Designing a minibinder for a phage tail tube protein

The target is the phage tail tube protein, TTP, from Morganellaceae.

Target sequence: MAYNIPNGSRVYIANKYGDEIKITSASNAEEVVLMVESATGIAKGDIVHVSSGWKKASGAYRVKAVTEKNITLEGLDTTDKNTFPVGGGAGSLKKVLAWEVMPQVMTLSTEGGE

Starting binder sequence: DSDGDRYTIIIFISPEDKDEYHINVTFSKKDDGFPLLRLEMIVSKDDLEETLKNIIEAIRELLGDDGDIEVYIVIALN

Backbone model:
Amino acid sequence: MAYNIPNGSRVYIANKYGDEIKITSASNAEEVVLMVESATGIAKGDIVHVSSGWKKASGAYRVKAVTEKNITLEGLDTTDKNTFPVGGGAGSLKKVLAWEVMPQVMTLSTEGGE
Amino acid sequence: DSDGDRYTIIIFISPEDKDEYHINVTFSKKDDGFPLLRLEMIVSKDDLEETLKNIIEAIRELLGDDGDIEVYIVIALN
Repeated sequence: MAYNIPNGSRVYIANKYGDEIKITSASNAEEVVLMVESATGIAKGDIVHVSSGWKKASGAYRVKAVTEKNITLEGLDTTDKNTFPVGGGAGSLKKVLAWEVMPQVMTLSTEGGE
Repeated sequence: DSDGDRYTIIIFISPEDKDEYHINVTFSKKDDGFPLLRLEMIVSKDDLEETLKNIIEAIRELLGDDGDIEVYIVIALN
């Protein structure tokens, strides 16, 4: 059974990243705030790849808010200090600069069951 | 007009072990940071594409043909 991407869905696969931006610290908060030297080039709605000293914080996130030196991520709660020890959230991030778009009439590189 | 909302799925894929990947999925409204669903799983290399497809379809079924979904896949390669 062949299956295409569901109607109304567009799929983007990251294929180019910007330069790494150093994360000097990260908050313990329901919505984590990353401190960087400069957030220039990062905007609300961007998708970033975060590499964190907190292993559980590494991942891909949509940017919720940006100031000159702070980046707030959607969907990452770092309040549990056993998982996210104070001072452990330094690392780096990079913005996805380009996406490869999957054609709607193709599968996600494979056919699959439903 | 709430039936016309737009949604985002962010899928992060990273190496977990030999021939296995960790998948993190966040589903939310496009303009709203509140997550509606988060999933984590470990899948084999051979099951990866089928699993991604099944996740997207399952979320589509939850929406019941409401709104558009944009899927963003970020793969951390070795």

All structures and changes in binding described here are predicted, not measured.

Is a mutant carrying F12V, G33Y and Y72L predicted to bind less well than the starting design? Binder F12 rests against target H49, G59 and A60, loop residue G33 grazes target E74 and G75, and binder Y72 lies against target Y12, I47 and W99. Yes, far less well. No reliable bound arrangement emerges. Removing two aromatic rings may cost too much packing, but no single mutation can be blamed.

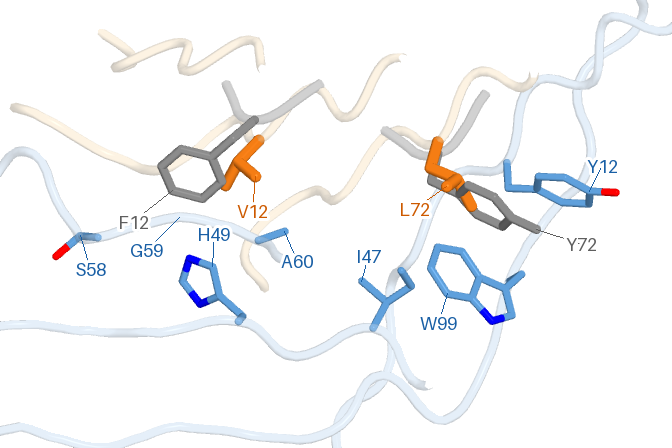
F12V and Y72L near target Y12, I47, H49 and W99, with old side chains gray, new ones orange and target residues blue. In every panel, a dashed line is a polar contact in that particular model; the text counts only contacts that most of the models share.

Is the L52A, R60Q and E70R mutant expected to be a stronger binder? In the binder's helix, L52 touches target L108, while R60 meets target P6 and hydrogen-bonds to the N7 backbone. Binder E70 forms a salt bridge with target R10. No, it is predicted to be weaker, and its placement becomes uncertain. Putting a positive charge opposite R10 is a plausible cause, though either helix mutation could contribute.

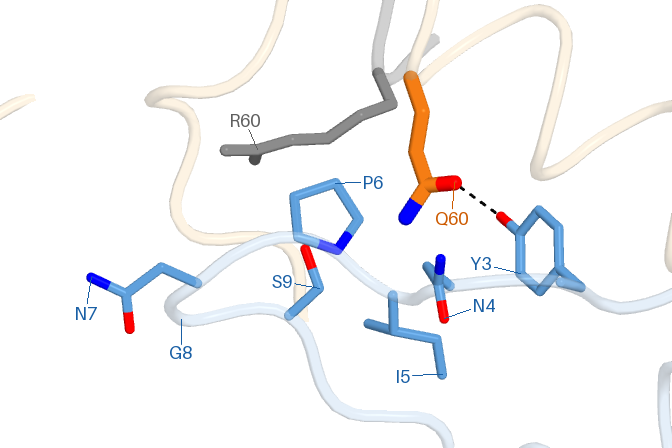
R60Q beside target P6, N7 and G8.

What is the likely effect of I10L? Binder I10, on the first strand, nestles among target I47, A60, Y61 and R62. Likely a loss in binding. Leucine keeps the first three contacts but misses R62, and binder T8, R60 and Y72 each lose some packing. Isoleucine branches closer to the backbone, a shape that seems to fit this patch better.

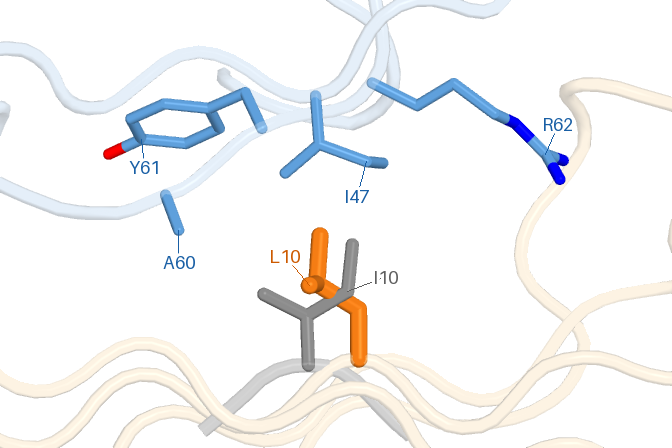
I10L among target I47, A60, Y61 and R62.

Would R60L, replacing the helix residue that reaches target P6 and N7, compromise the binder's predicted hold? Yes, it likely would. The binder no longer settles convincingly on the target. Leucine cannot make arginine's hydrogen bond to the N7 backbone, so this position may need a long, polar side chain.

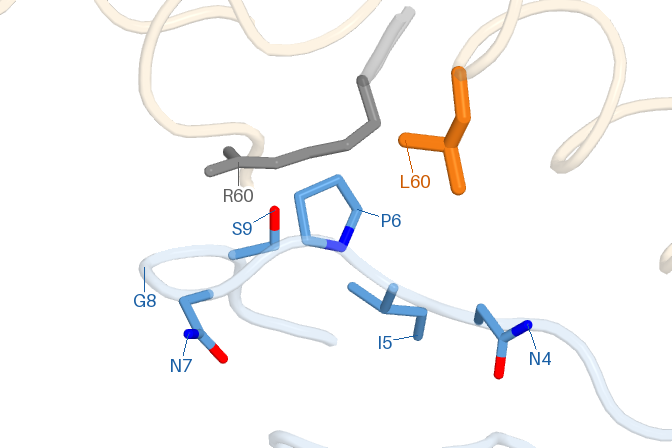
R60L beside target P6, N7 and G8.

Would the binder be predicted to bind better or worse after F12R and E70L? Its F12 covers target H49, G59 and A60, and its E70 pairs with target R10. Much worse, apparently, with no trustworthy model of the complex. Leucine cannot form the salt bridge, and arginine brings a long, charged side chain to a possibly cramped spot. Either could be responsible.

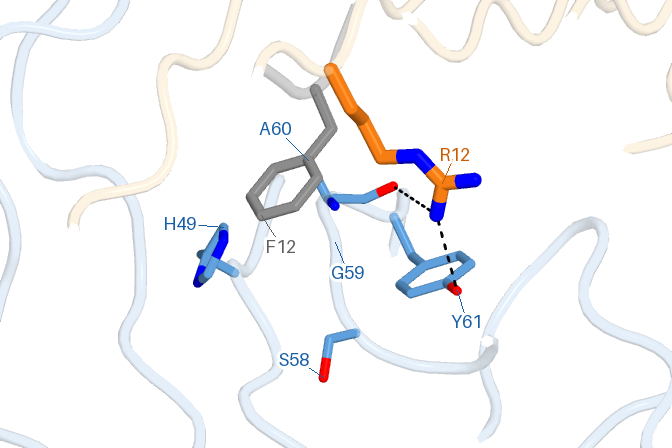
F12R near target H49, G59 and A60.

Does the I10F and R60H mutant bind less well in prediction than the running best, still the starting design? Binder I10 sits in the target patch around I47 and A60, and R60 contacts target P6 and N7. Yes, less well, and where it docks is unclear. Phenylalanine may be too bulky and histidine too short, but their effects cannot be separated.

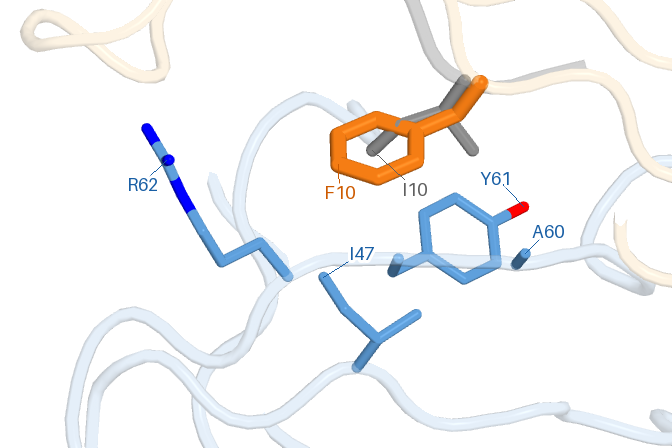
I10F among target I47, A60, Y61 and R62.

Is the Y72I mutant a stronger binder by prediction? Binder Y72, on the fourth strand, lies against target Y12, I47 and W99. No, it is a weaker one, with no dependable bound position. Isoleucine is hydrophobic, but it probably cannot replace a broad ring among the target's aromatic side chains.

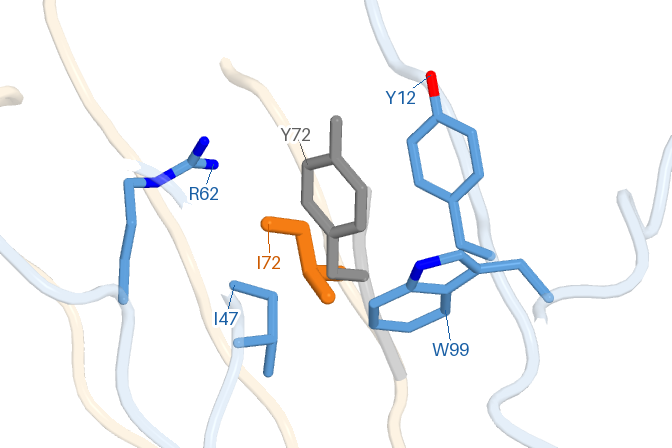
Y72I near target Y12, I47 and W99.

What is the likely effect of F12M with L52I? Binder F12 touches target H49, G59 and A60, and binder L52 touches target L108. Likely a loss in binding. Both mutations preserve hydrophobic character, yet the complex cannot be modelled with confidence, leaving no contacts to explain the result.

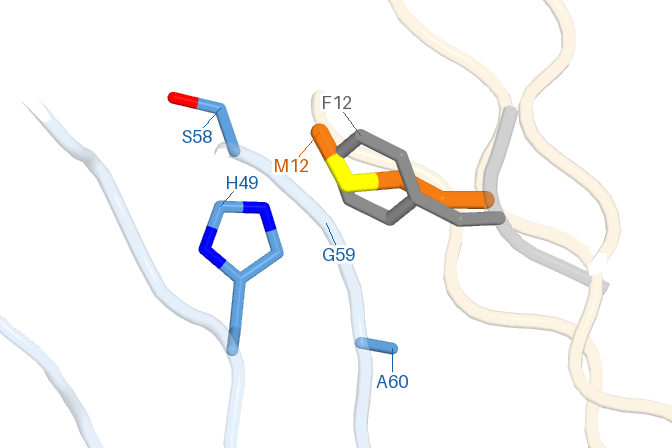
F12M near target H49, G59 and A60.

Would F12G, which removes the ring lying over target H49, G59 and A60, compromise the predicted hold? Unlikely; the hold would probably tighten. Glycine only skims G59 and A60, but binder S14 now hydrogen-bonds to target H49, V74 leans on H49, and N24 meets target G59. Binder T8 loses its packing against target R62. Having no side chain here may let the surfaces close together, which valine, arginine and methionine would not have allowed as fully. This mutant becomes the running best.

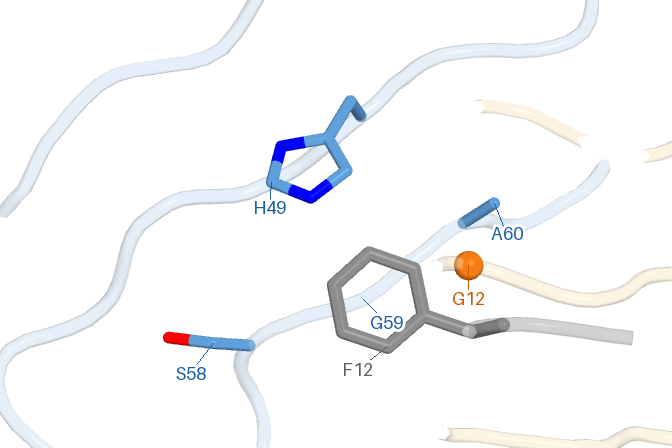
F12G near target H49, G59 and A60.

Is binding expected to be better or worse after N24E, I75N and N78S? Binder N24 rests on target G59, the I75 backbone hydrogen-bonds to target Y17, and N78 brushes target K94. Worse, apparently. E24 makes only glancing contact with target S58 and G59, N75 keeps the backbone bond, and S78 finds no lasting partner. Looser contact at 24 may matter, as may a polar residue at 75 unsettling the binder's fold.

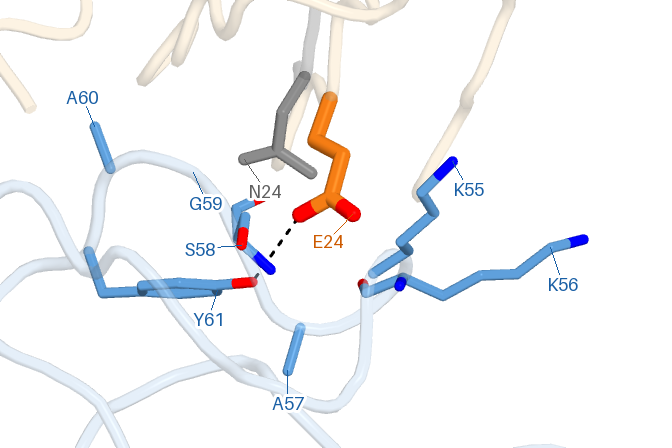
N24E beside target S58 and G59.

Is the K53Y and A76N mutant predicted to bind less well than the running best? Helix residue K53 only grazes target Y3 and V105, while binder A76 touches target H49. No, it is predicted to bind better. N76 keeps that contact and hydrogen-bonds to target S51, whereas Y53 has no consistent contact in this model. The binder's I13 backbone also bonds to H49, and its H22 reaches target K56 and S58. A richer polar network may explain the gain, though neither mutation is isolated. Both are carried forward.

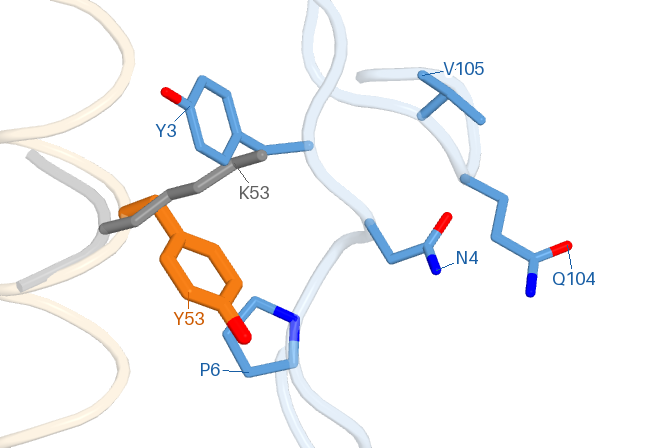
K53Y near target Y3 and V105.

Is a mutant adding S14E, I69L and V74S expected to be a stronger binder? Binder S14 hydrogen-bonds to target H49, I69 pairs its backbone with target R10, and V74 contacts target A14, Y17, H49, A60, V96 and W99. Yes, stronger in prediction. E14 keeps the H49 bond and reaches target S58, L69 preserves the backbone pairing, and S74 gives up most of valine's packing but hydrogen-bonds to Y17 and H49. Binder I13 and H22 lose their recent hydrogen bonds. The area around H49 seems to welcome polar partners, although the credit cannot be divided. All three mutations join the running best.

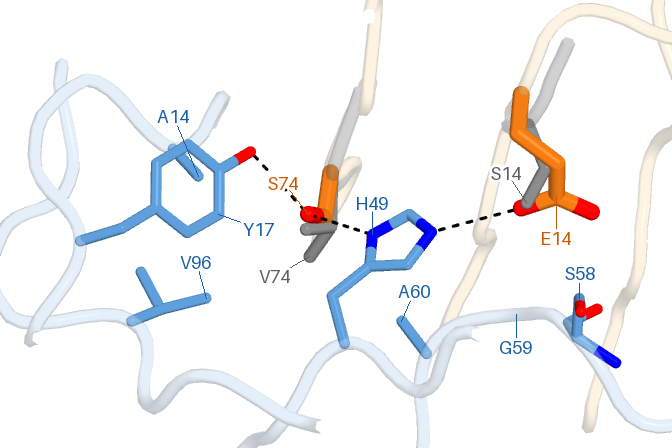
V74S and S14E around target Y17, H49 and S58.

What is the likely effect of L48K, Y53I and N78M? In the running best, binder Y53 now spreads across target Y3, N4, P6 and M106, while L48 skims target L108 and N78 skims target E20 and K94. Likely a loss in binding. None of the replacements holds a stable contact, and binder E49 loses its packing with target T107 and its hydrogen bond to L108. Small gains at binder I10 and E14 apparently do not offset a looser helix, perhaps owing to the missing tyrosine ring.

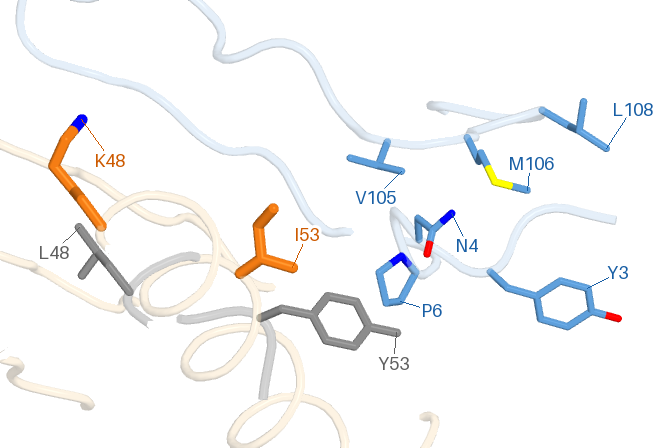
Y53I and L48K near target Y3, P6, M106 and L108.

Would L69R, at a binder position whose backbone pairs with target R10, compromise the predicted hold? Yes, probably. R69 keeps the pairing and adds hydrogen bonds to target N7, G8 and S9, while binder T8 and I10 also gain contacts. However, binder R38 lets go of target G75, and E49 of target T107. The contacts do not clearly explain the loss; arginine may shift the binder or be repelled by R10.

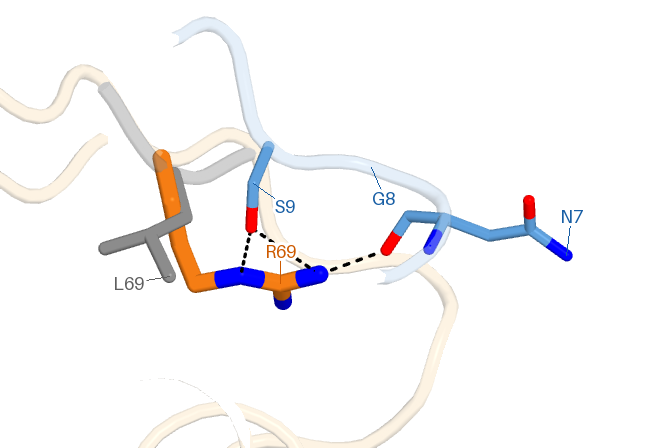
L69R beside target N7, G8 and S9.

Would predicted binding be better or worse after I10L and T26R? Binder I10 touches target I47, A60 and R62, and T26 lies lightly against target Y61 and G75. Worse, it appears. R26 leans on Y61 and hydrogen-bonds to the G75 backbone, and binder E14 shifts from target S58 toward S51. But L10 trades R62 for Y61, and binder K29 and H22 lose contacts with target R62 and K56. Since I10L was unfavorable alone, it is the likelier cause.

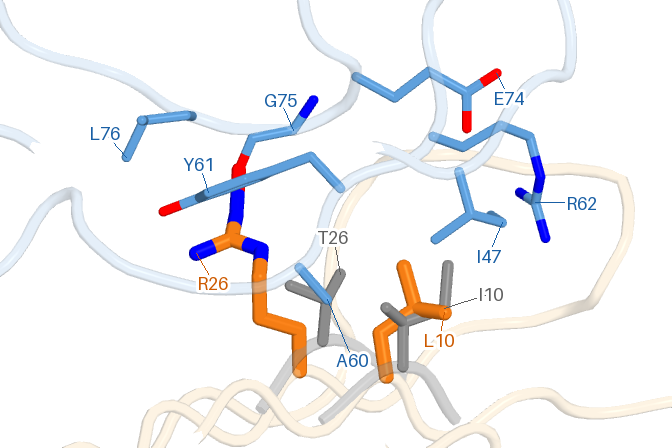
I10L and T26R near target I47, Y61, R62 and G75.

Is the N24R mutant predicted to bind less well than the running best? Binder N24 now hydrogen-bonds to target Y61 and the backbones of K56 and S58. Yes, less well. Arginine keeps the K56 and Y61 bonds and lies against Y61, but drops the S58 bond, and binder H22, R38 and E49 each lose a contact. Asparagine's compact amide probably fits this loop better.

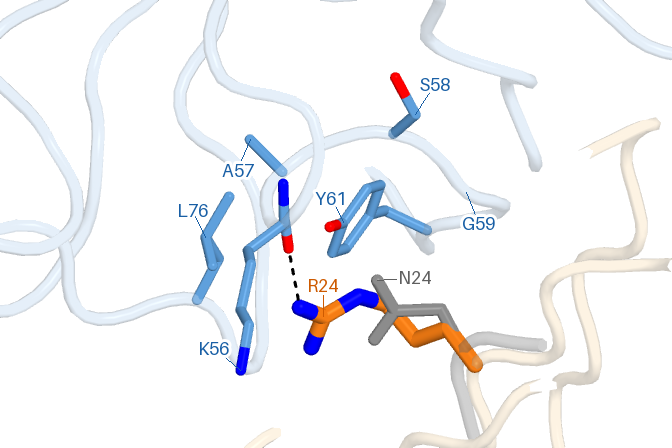
N24R near target K56, S58 and Y61.

The best design overall carries F12G, S14E, K53Y, I69L, V74S and A76N. It is predicted to bind far better than the starting design, with a confidently modelled interface.

Final binder sequence: DSDGDRYTIIIGIEPEDKDEYHINVTFSKKDDGFPLLRLEMIVSKDDLEETLYNIIEAIRELLGDDGDLEVYISINLN

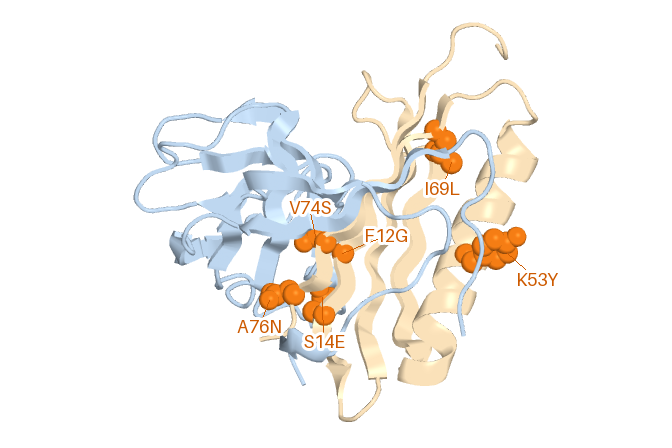
The final complex, with the target pale blue, the binder pale orange and the side chains that differ from the start as orange spheres.

The predictions favor a binder whose fourth strand, at 69, 71 and 73, pairs backbone to backbone with target R10, Y12 and A14. Along it, they favor an acidic residue at 70 opposite R10 and tyrosine at 72 against target Y12, I47 and W99. Isoleucine suits binder position 10, beside target I47, A60 and R62. Near target H49, the best model has glycine at binder 12 and hydrogen-bonding side chains at 14, 74 and 76, with asparagine at 24 holding the target's K56 to S58 stretch. On the binder's helix, it has tyrosine at 53 over target Y3 and P6, leucine at 52 against target L108, and arginine at 60 near target G8.

The predictions argue against bulk at binder position 12, leucine at 10 or 60, isoleucine at 72, and arginine at 24 or 69. They also caution against judging a side chain by its own new contacts, since these can come with losses elsewhere in the interface.